Interviewer: The target is the HicB-like antitoxin of toxin-antitoxin system domain-containing protein from Trichococcus, possibly just one domain of it.

Target sequence: MKILYPATFEKDGGYILVQFPDIPEAMTQGATAQEAHAKAKEVLGLALDGKQDFPEATAVDVLERKYPDKTVTLIEIDF

Starting minibinder sequence: GLEEEIEQLQAIIRRSEQEIEENQAEEARLAPRAGEAEAAAALAPTIADIKAGKRLLRRIKRFLLELQEELWREENA

Designer: All the structures and effects on binding we discuss are computed predictions, not measurements.

Interviewer: What happens with E4Y, in the binder's first helix?

Designer: E4 lies against target K51 and hydrogen-bonds to the backbone of target Q52. The candidate ranks lower than the starting design. It has no reliable predicted pose, so I can only infer that an acid suits this spot beside a lysine better than a bulky ring.

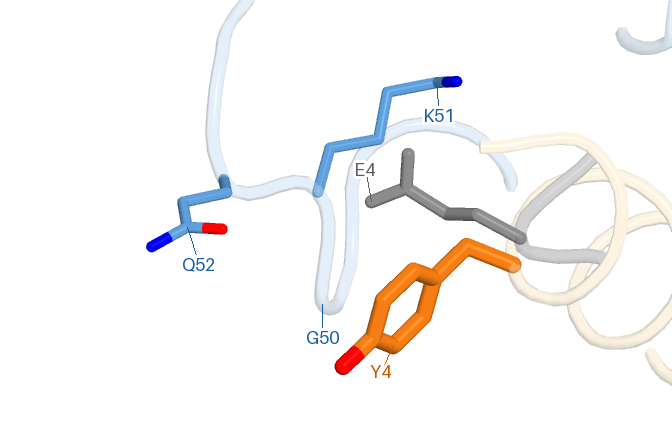
E4Y near target G50, K51 and Q52, with the old side chain gray, the new one orange and target residues blue. Only one of the repeated predictions is pictured each time, with dashes for its possible hydrogen bonds; the text goes by what most predictions agree on, which may be fewer bonds.

Interviewer: And L56Q, in the second helix?

Designer: L56 rests on the target strand at M27, T28 and Q29. Predicted affinity is far lower with glutamine, and the binder's placement becomes uncertain. A polar amide probably loses the benefit of burying leucine against that strand.

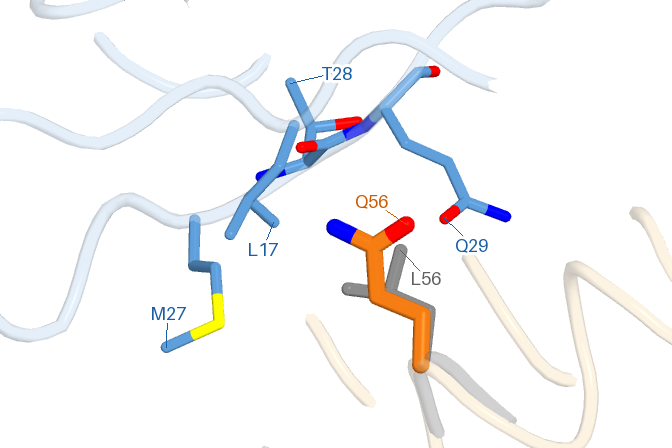
L56Q laid onto the earlier pose, beside target L17, M27, T28 and Q29.

Interviewer: What about I12Q together with L56Y?

Designer: I12, in the first helix, touches the hydrophobic V43, L46 and A47 of a target helix, while binder L56 covers the strand. This pair ranks far worse, with no dependable pose. Both hydrophobic contacts may be disrupted, but I can't divide the blame.

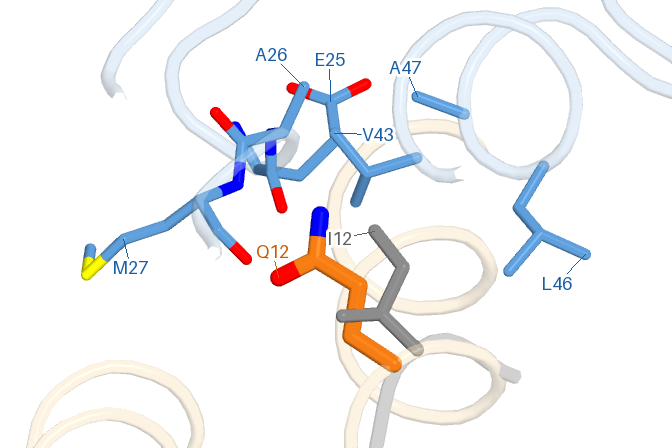
I12Q laid onto the earlier pose, near target E25, V43, L46 and A47.

Interviewer: Suppose L56T comes with F63V?

Designer: F63 lies further along the second helix from the L56 strand contact, against target loop residues P24 and E25. The candidate is a much poorer predicted binder, and its position is unresolved. Both replacements are smaller and branch near the backbone, so they may leave gaps or weaken the helix.

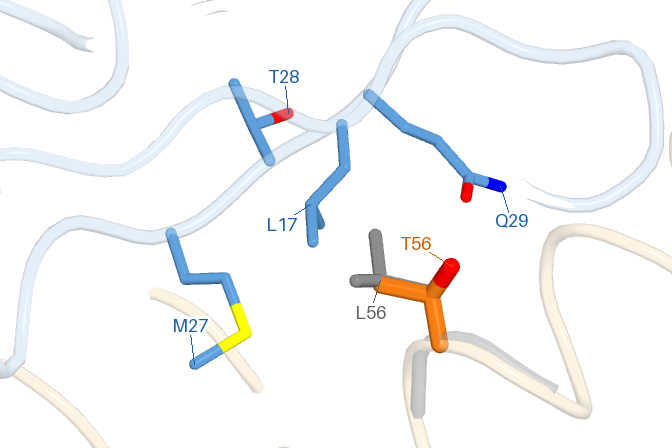
L56T overlaid on the earlier pose, with target L17, M27, T28 and Q29.

Interviewer: How does Q8K fare?

Designer: Q8, in the first helix, touches target A47 and hydrogen-bonds to the backbone of target D49. Lysine is expected to help, and this candidate replaces the starting design as the incumbent. K8 keeps both contacts. Elsewhere, binder R55 gains a hydrogen bond to the backbone of target D12, and binder I12 leaves A47. The positive charge may suit the target's nearby acids, E25 and D49, though the contacts don't settle that.

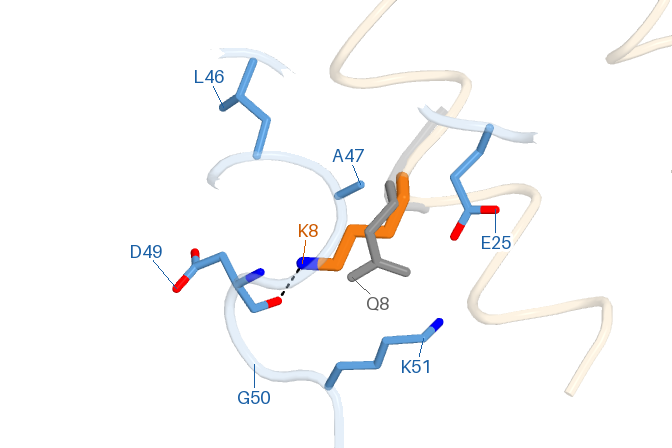
Q8K among target E25, L46, A47 and D49.

Interviewer: What if that lysine then changes, in K8Y?

Designer: K8 holds those same contacts with target A47 and D49. Tyrosine ranks far lower, so lysine stays. The ring lies against target E25, L46 and A47, but the backbone hydrogen bond is gone. Binder E5 gains a salt bridge to target K51 and binder F63 meets E25, while binder I12, E19 and L56 lose target V43, K39 and M27, respectively. The ring's bulk seems to shift the wider interface.

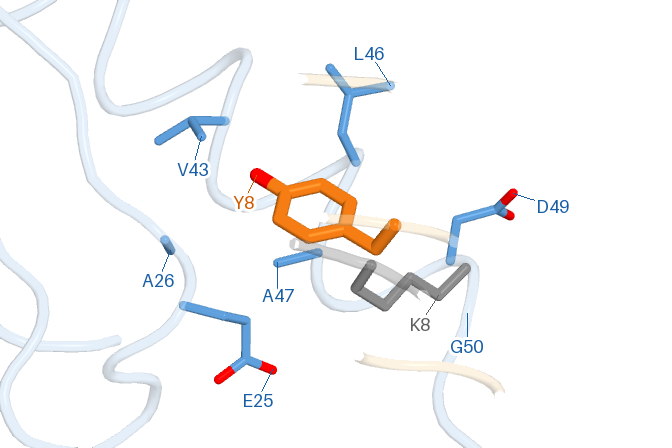
K8Y beside target E25, L46, A47 and D49.

Interviewer: What does E19D do?

Designer: E19, in the first helix, forms a salt bridge with target K39. The substitution is expected to hurt. Aspartate keeps the charge but makes no consistent contact with the target, probably because it is one carbon shorter and cannot reach.

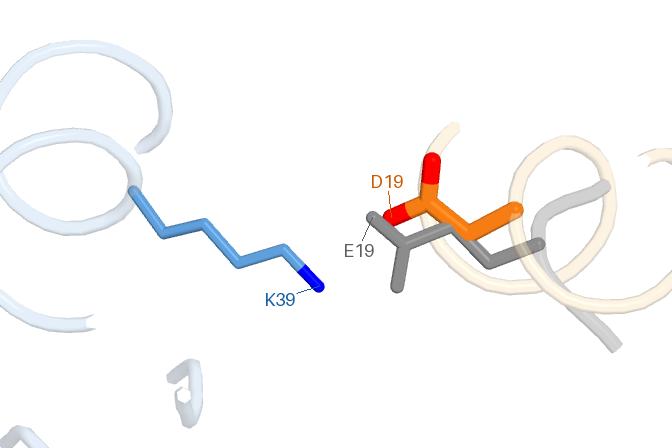
E19D and target K39.

Interviewer: And A52E?

Designer: A52, in the second helix, sits against target Y15, and its backbone hydrogen-bonds to target Q29. Glutamate makes a far poorer predicted binder, without a trustworthy pose. There may be too little room here for a long, charged side chain.

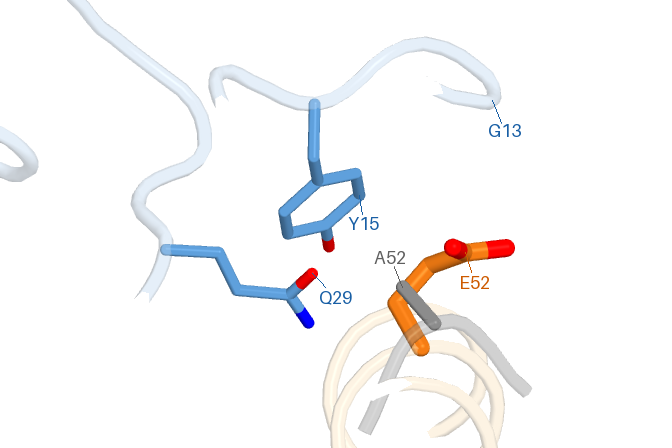
A52E near target G13, Y15 and Q29.

Interviewer: How does L56M compare with the incumbent?

Designer: It replaces the leucine lying across target M27, T28 and Q29, and it ranks far worse. No clear binding arrangement emerges. Methionine is also hydrophobic, which suggests that leucine's branched shape matters along with its greasiness.

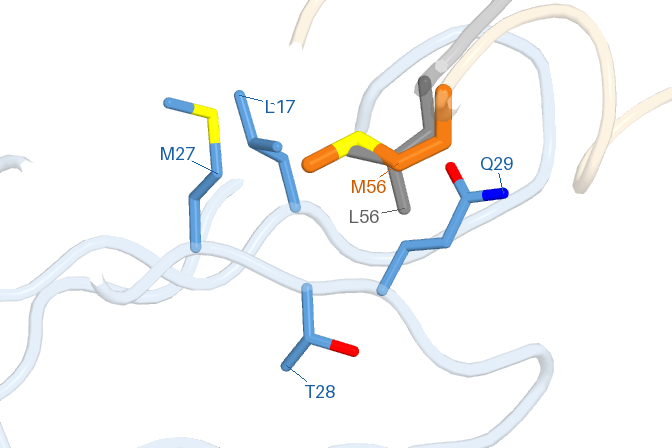
L56M with target L17, M27, T28 and Q29.

Interviewer: What about combining R15E and A52V?

Designer: R15, in the first helix, touches target L46 and E42 and forms a salt bridge with the latter. Binder A52 meets target Y15 and Q29. Predicted affinity is much lower, and the pose is uncertain. E15 could repel E42 and valine could crowd Y15, but neither effect is isolated.

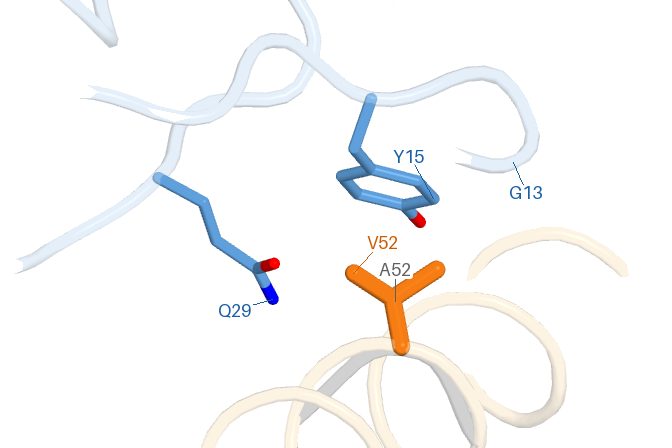
A52V laid onto the earlier pose, beside target G13, Y15 and Q29.

Interviewer: Where does L9H land?

Designer: L9, in the first helix, leans on target E25. Histidine ranks lower. It still touches E25, so the contacts don't explain the difference, though a more polar side chain may be less suitable here.

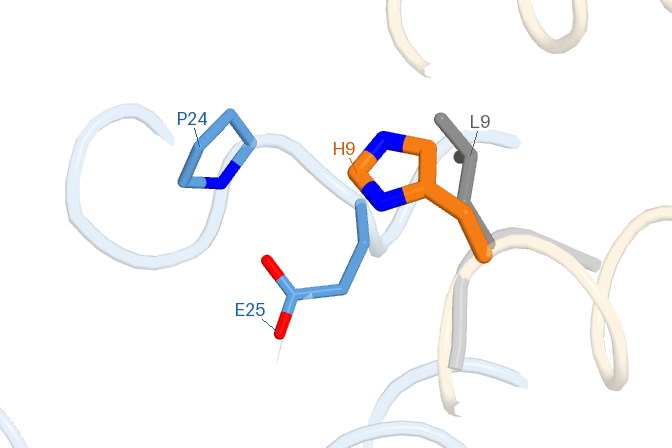
L9H beside target P24 and E25.

Interviewer: And L9F, at the same position?

Designer: Again the starting point is leucine against target E25. Predicted affinity is about the same, so the incumbent keeps L9. Phenylalanine touches target P24 as well as E25, while binder F63 moves from P24 to target M27 and binder E19 comes near the like-charged target E42. The gains and costs may cancel.

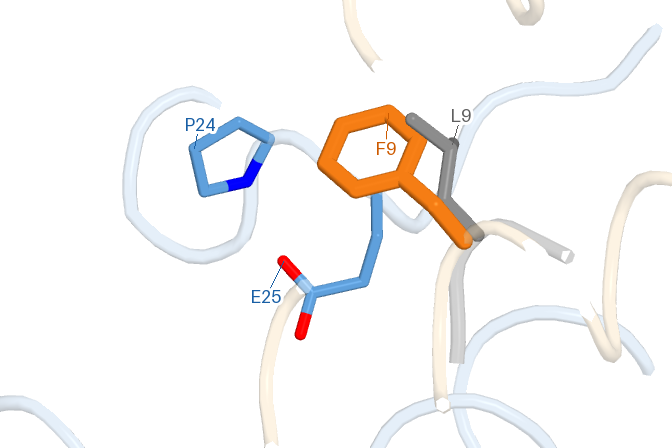
L9F beside target P24 and E25.

Interviewer: What is predicted for L56H?

Designer: With histidine replacing the leucine on target M27, T28 and Q29, the candidate ranks far lower. It cannot be placed with confidence. A flat, polar ring presumably fits that surface poorly.

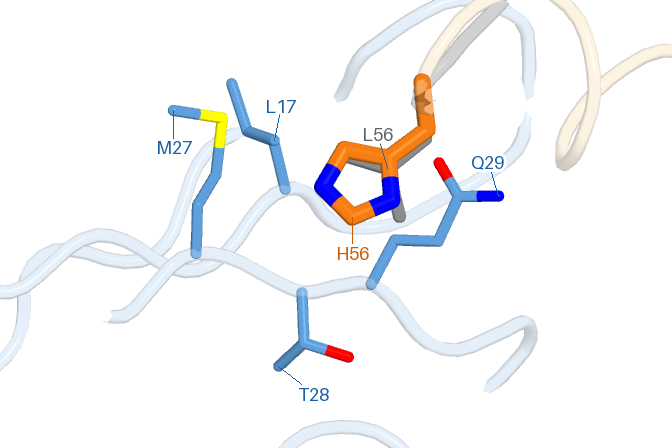
L56H overlaid on the earlier pose, near target L17, M27, T28 and Q29.

Interviewer: And for L56S?

Designer: This exchanges the same strand-facing leucine for a small, polar residue, and it is expected to hurt greatly. The pose is again unresolved. Serine probably leaves the strand uncovered, consistent with a site that needs both hydrophobicity and the proper shape.

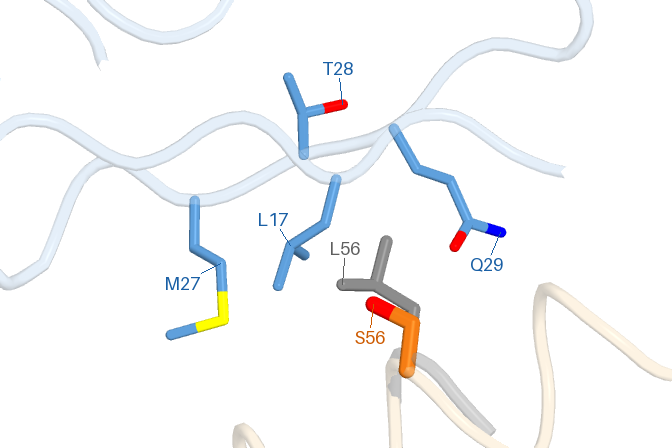
L56S laid onto the earlier pose, with target L17, M27, T28 and Q29.

Interviewer: What happens with I60Q?

Designer: I60, in the second helix, rests against target M27. Predicted affinity is far higher with glutamine, and this becomes the incumbent, carrying Q8K too. Q60 hydrogen-bonds to the backbone of M27. The likely gain is that its amide satisfies a polar group on the strand, which isoleucine cannot do. Even a hydrophobic target residue has a polar backbone to offer.

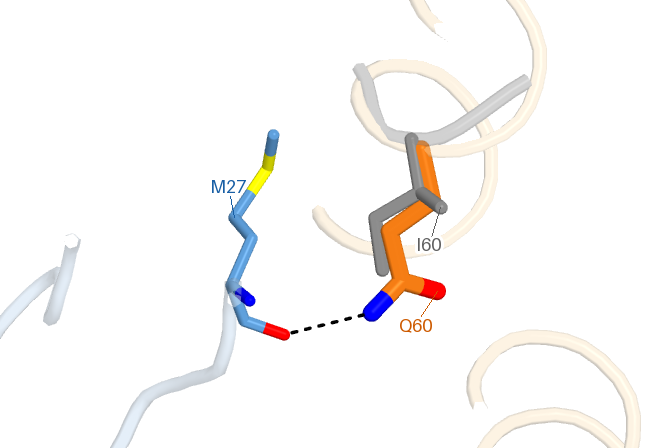
I60Q and target M27.

Interviewer: How about A52L with F63V?

Designer: In the incumbent, A52 meets target Y15 and Q29, and F63 touches target P24. The pair ranks much worse. Those contacts survive, L52 also reaches target G13, and binder E4 and K8 add contacts. However, binder I12 loses target L46, binder E19 loses its bridge to K39, and binder D49 loses its backbone hydrogen bond to Y15. Leucine may wedge the surfaces apart, although F63V could contribute.

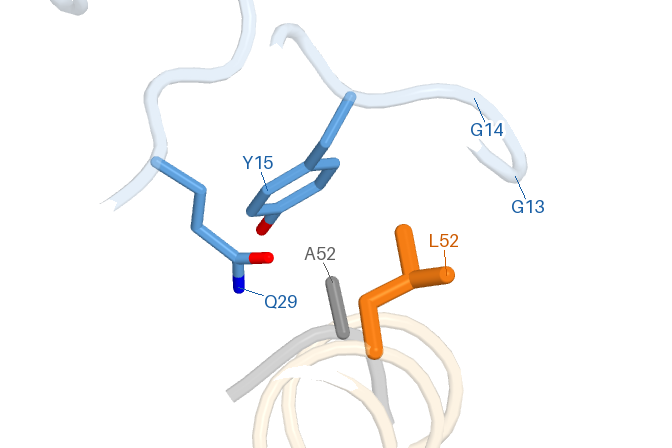
A52L among target G13, G14, Y15 and Q29.

Interviewer: And I12L with F63I?

Designer: I12 now touches target E25, V43 and L46, with F63 on target P24. This is a far poorer predicted binder. L12 keeps V43 and L46 but not E25, I63 adds target M27, and binder K8 bonds to the backbone of L46. The salt bridges to target K51 and K39 disappear, as does binder D49's backbone bond to Y15. Changing hydrophobic shapes may be enough to misalign distant polar contacts.

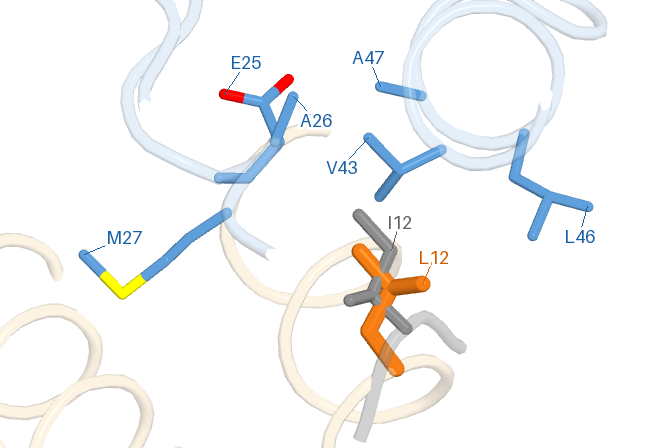
I12L near target E25, M27, V43 and L46.

Interviewer: What about E5Q and R59K together?

Designer: E5, in the first helix, lies against target E25, acid beside acid. R59, in the second, forms a salt bridge with target D12 and touches target L17 and M27. The candidate ranks higher, and both substitutions join the incumbent. Q5 stays against E25 and now hydrogen-bonds to it, while K59 keeps only the salt bridge. Relief of charge repulsion is a plausible reason, but neither substitution appears alone.

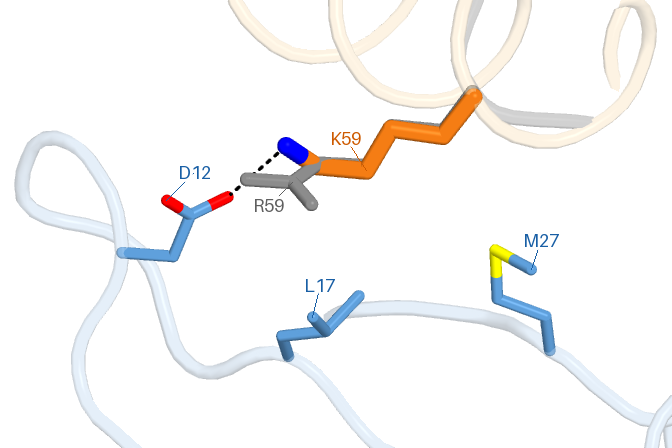
R59K with target D12, L17 and M27.

Interviewer: How does L9R fare alongside P45M?

Designer: L9 lies on target E25, and P45, in the second helix, only grazes target Y15. Predicted affinity is far lower, so neither is kept. R9 still touches E25, M45 finds no lasting contact, and binder F63 gains target M27. Binder Q5 loses E25 altogether, and binder E4 loses its bridge to K51. Arginine may displace Q5, though P45M could also matter.

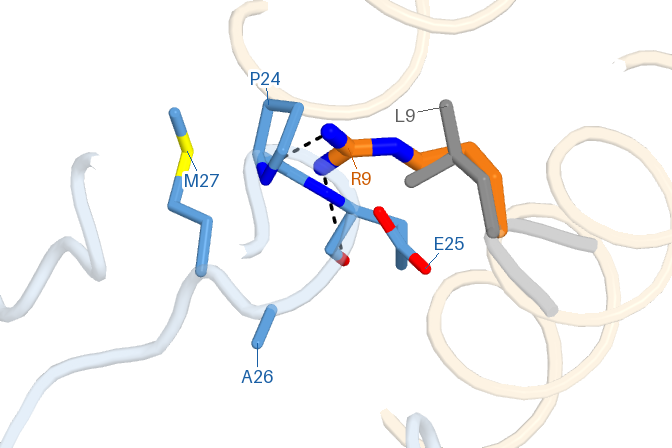
L9R beside target P24, E25, A26 and M27.

Interviewer: Which design ranks highest overall?

Designer: The one carrying E5Q, Q8K, R59K and I60Q. It ranks far better than the start, and its interface is predicted with confidence.

Its sequence: GLEEQIEKLQAIIRRSEQEIEENQAEEARLAPRAGEAEAAAALAPTIADIKAGKRLLRKQKRFLLELQEELWREENA

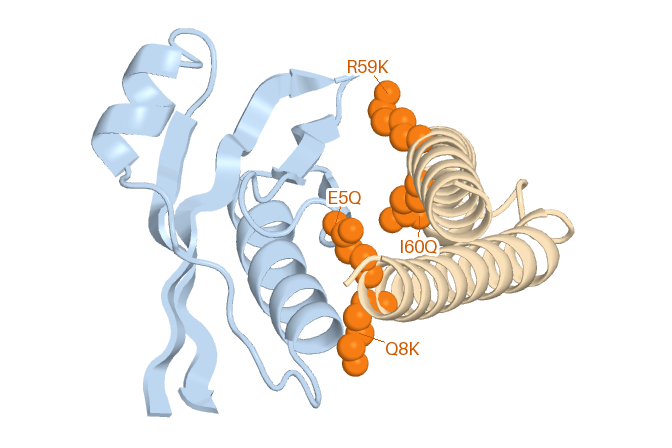
The whole final complex, with the target pale blue, the binder pale orange and side chains that differ from the start as orange spheres.

Interviewer: So what does this target want from a binder?

Designer: On the binder's second helix, the predictions favor leucine at 56 against target M27, T28 and Q29, and glutamine at 60 to bond with that strand's backbone. They favor a small alanine at 52 beside target Y15, which binder A48 and D49 also hydrogen-bond to. Positive side chains at 55 and 59 pair with target D12. Binder F63 covers target P24 and E25, although its own contribution is never isolated.

On the first helix, they favor glutamates at 4 and 19 for target K51 and K39, lysine at 8 near the backbone of target D49, and leucine or phenylalanine at 9. Paired substitutions give less direct support for isoleucine at 12 on target V43 and L46, arginine at 15 opposite target E42, and a neutral amide at 5 beside target E25.

They argue against replacing binder L56, even with methionine, and against enlarging position 52, putting tyrosine at 4 or 8, or shortening the acid at 19. Extra local contact is not expected to help when it costs the packing and polar bonds elsewhere along the two helices.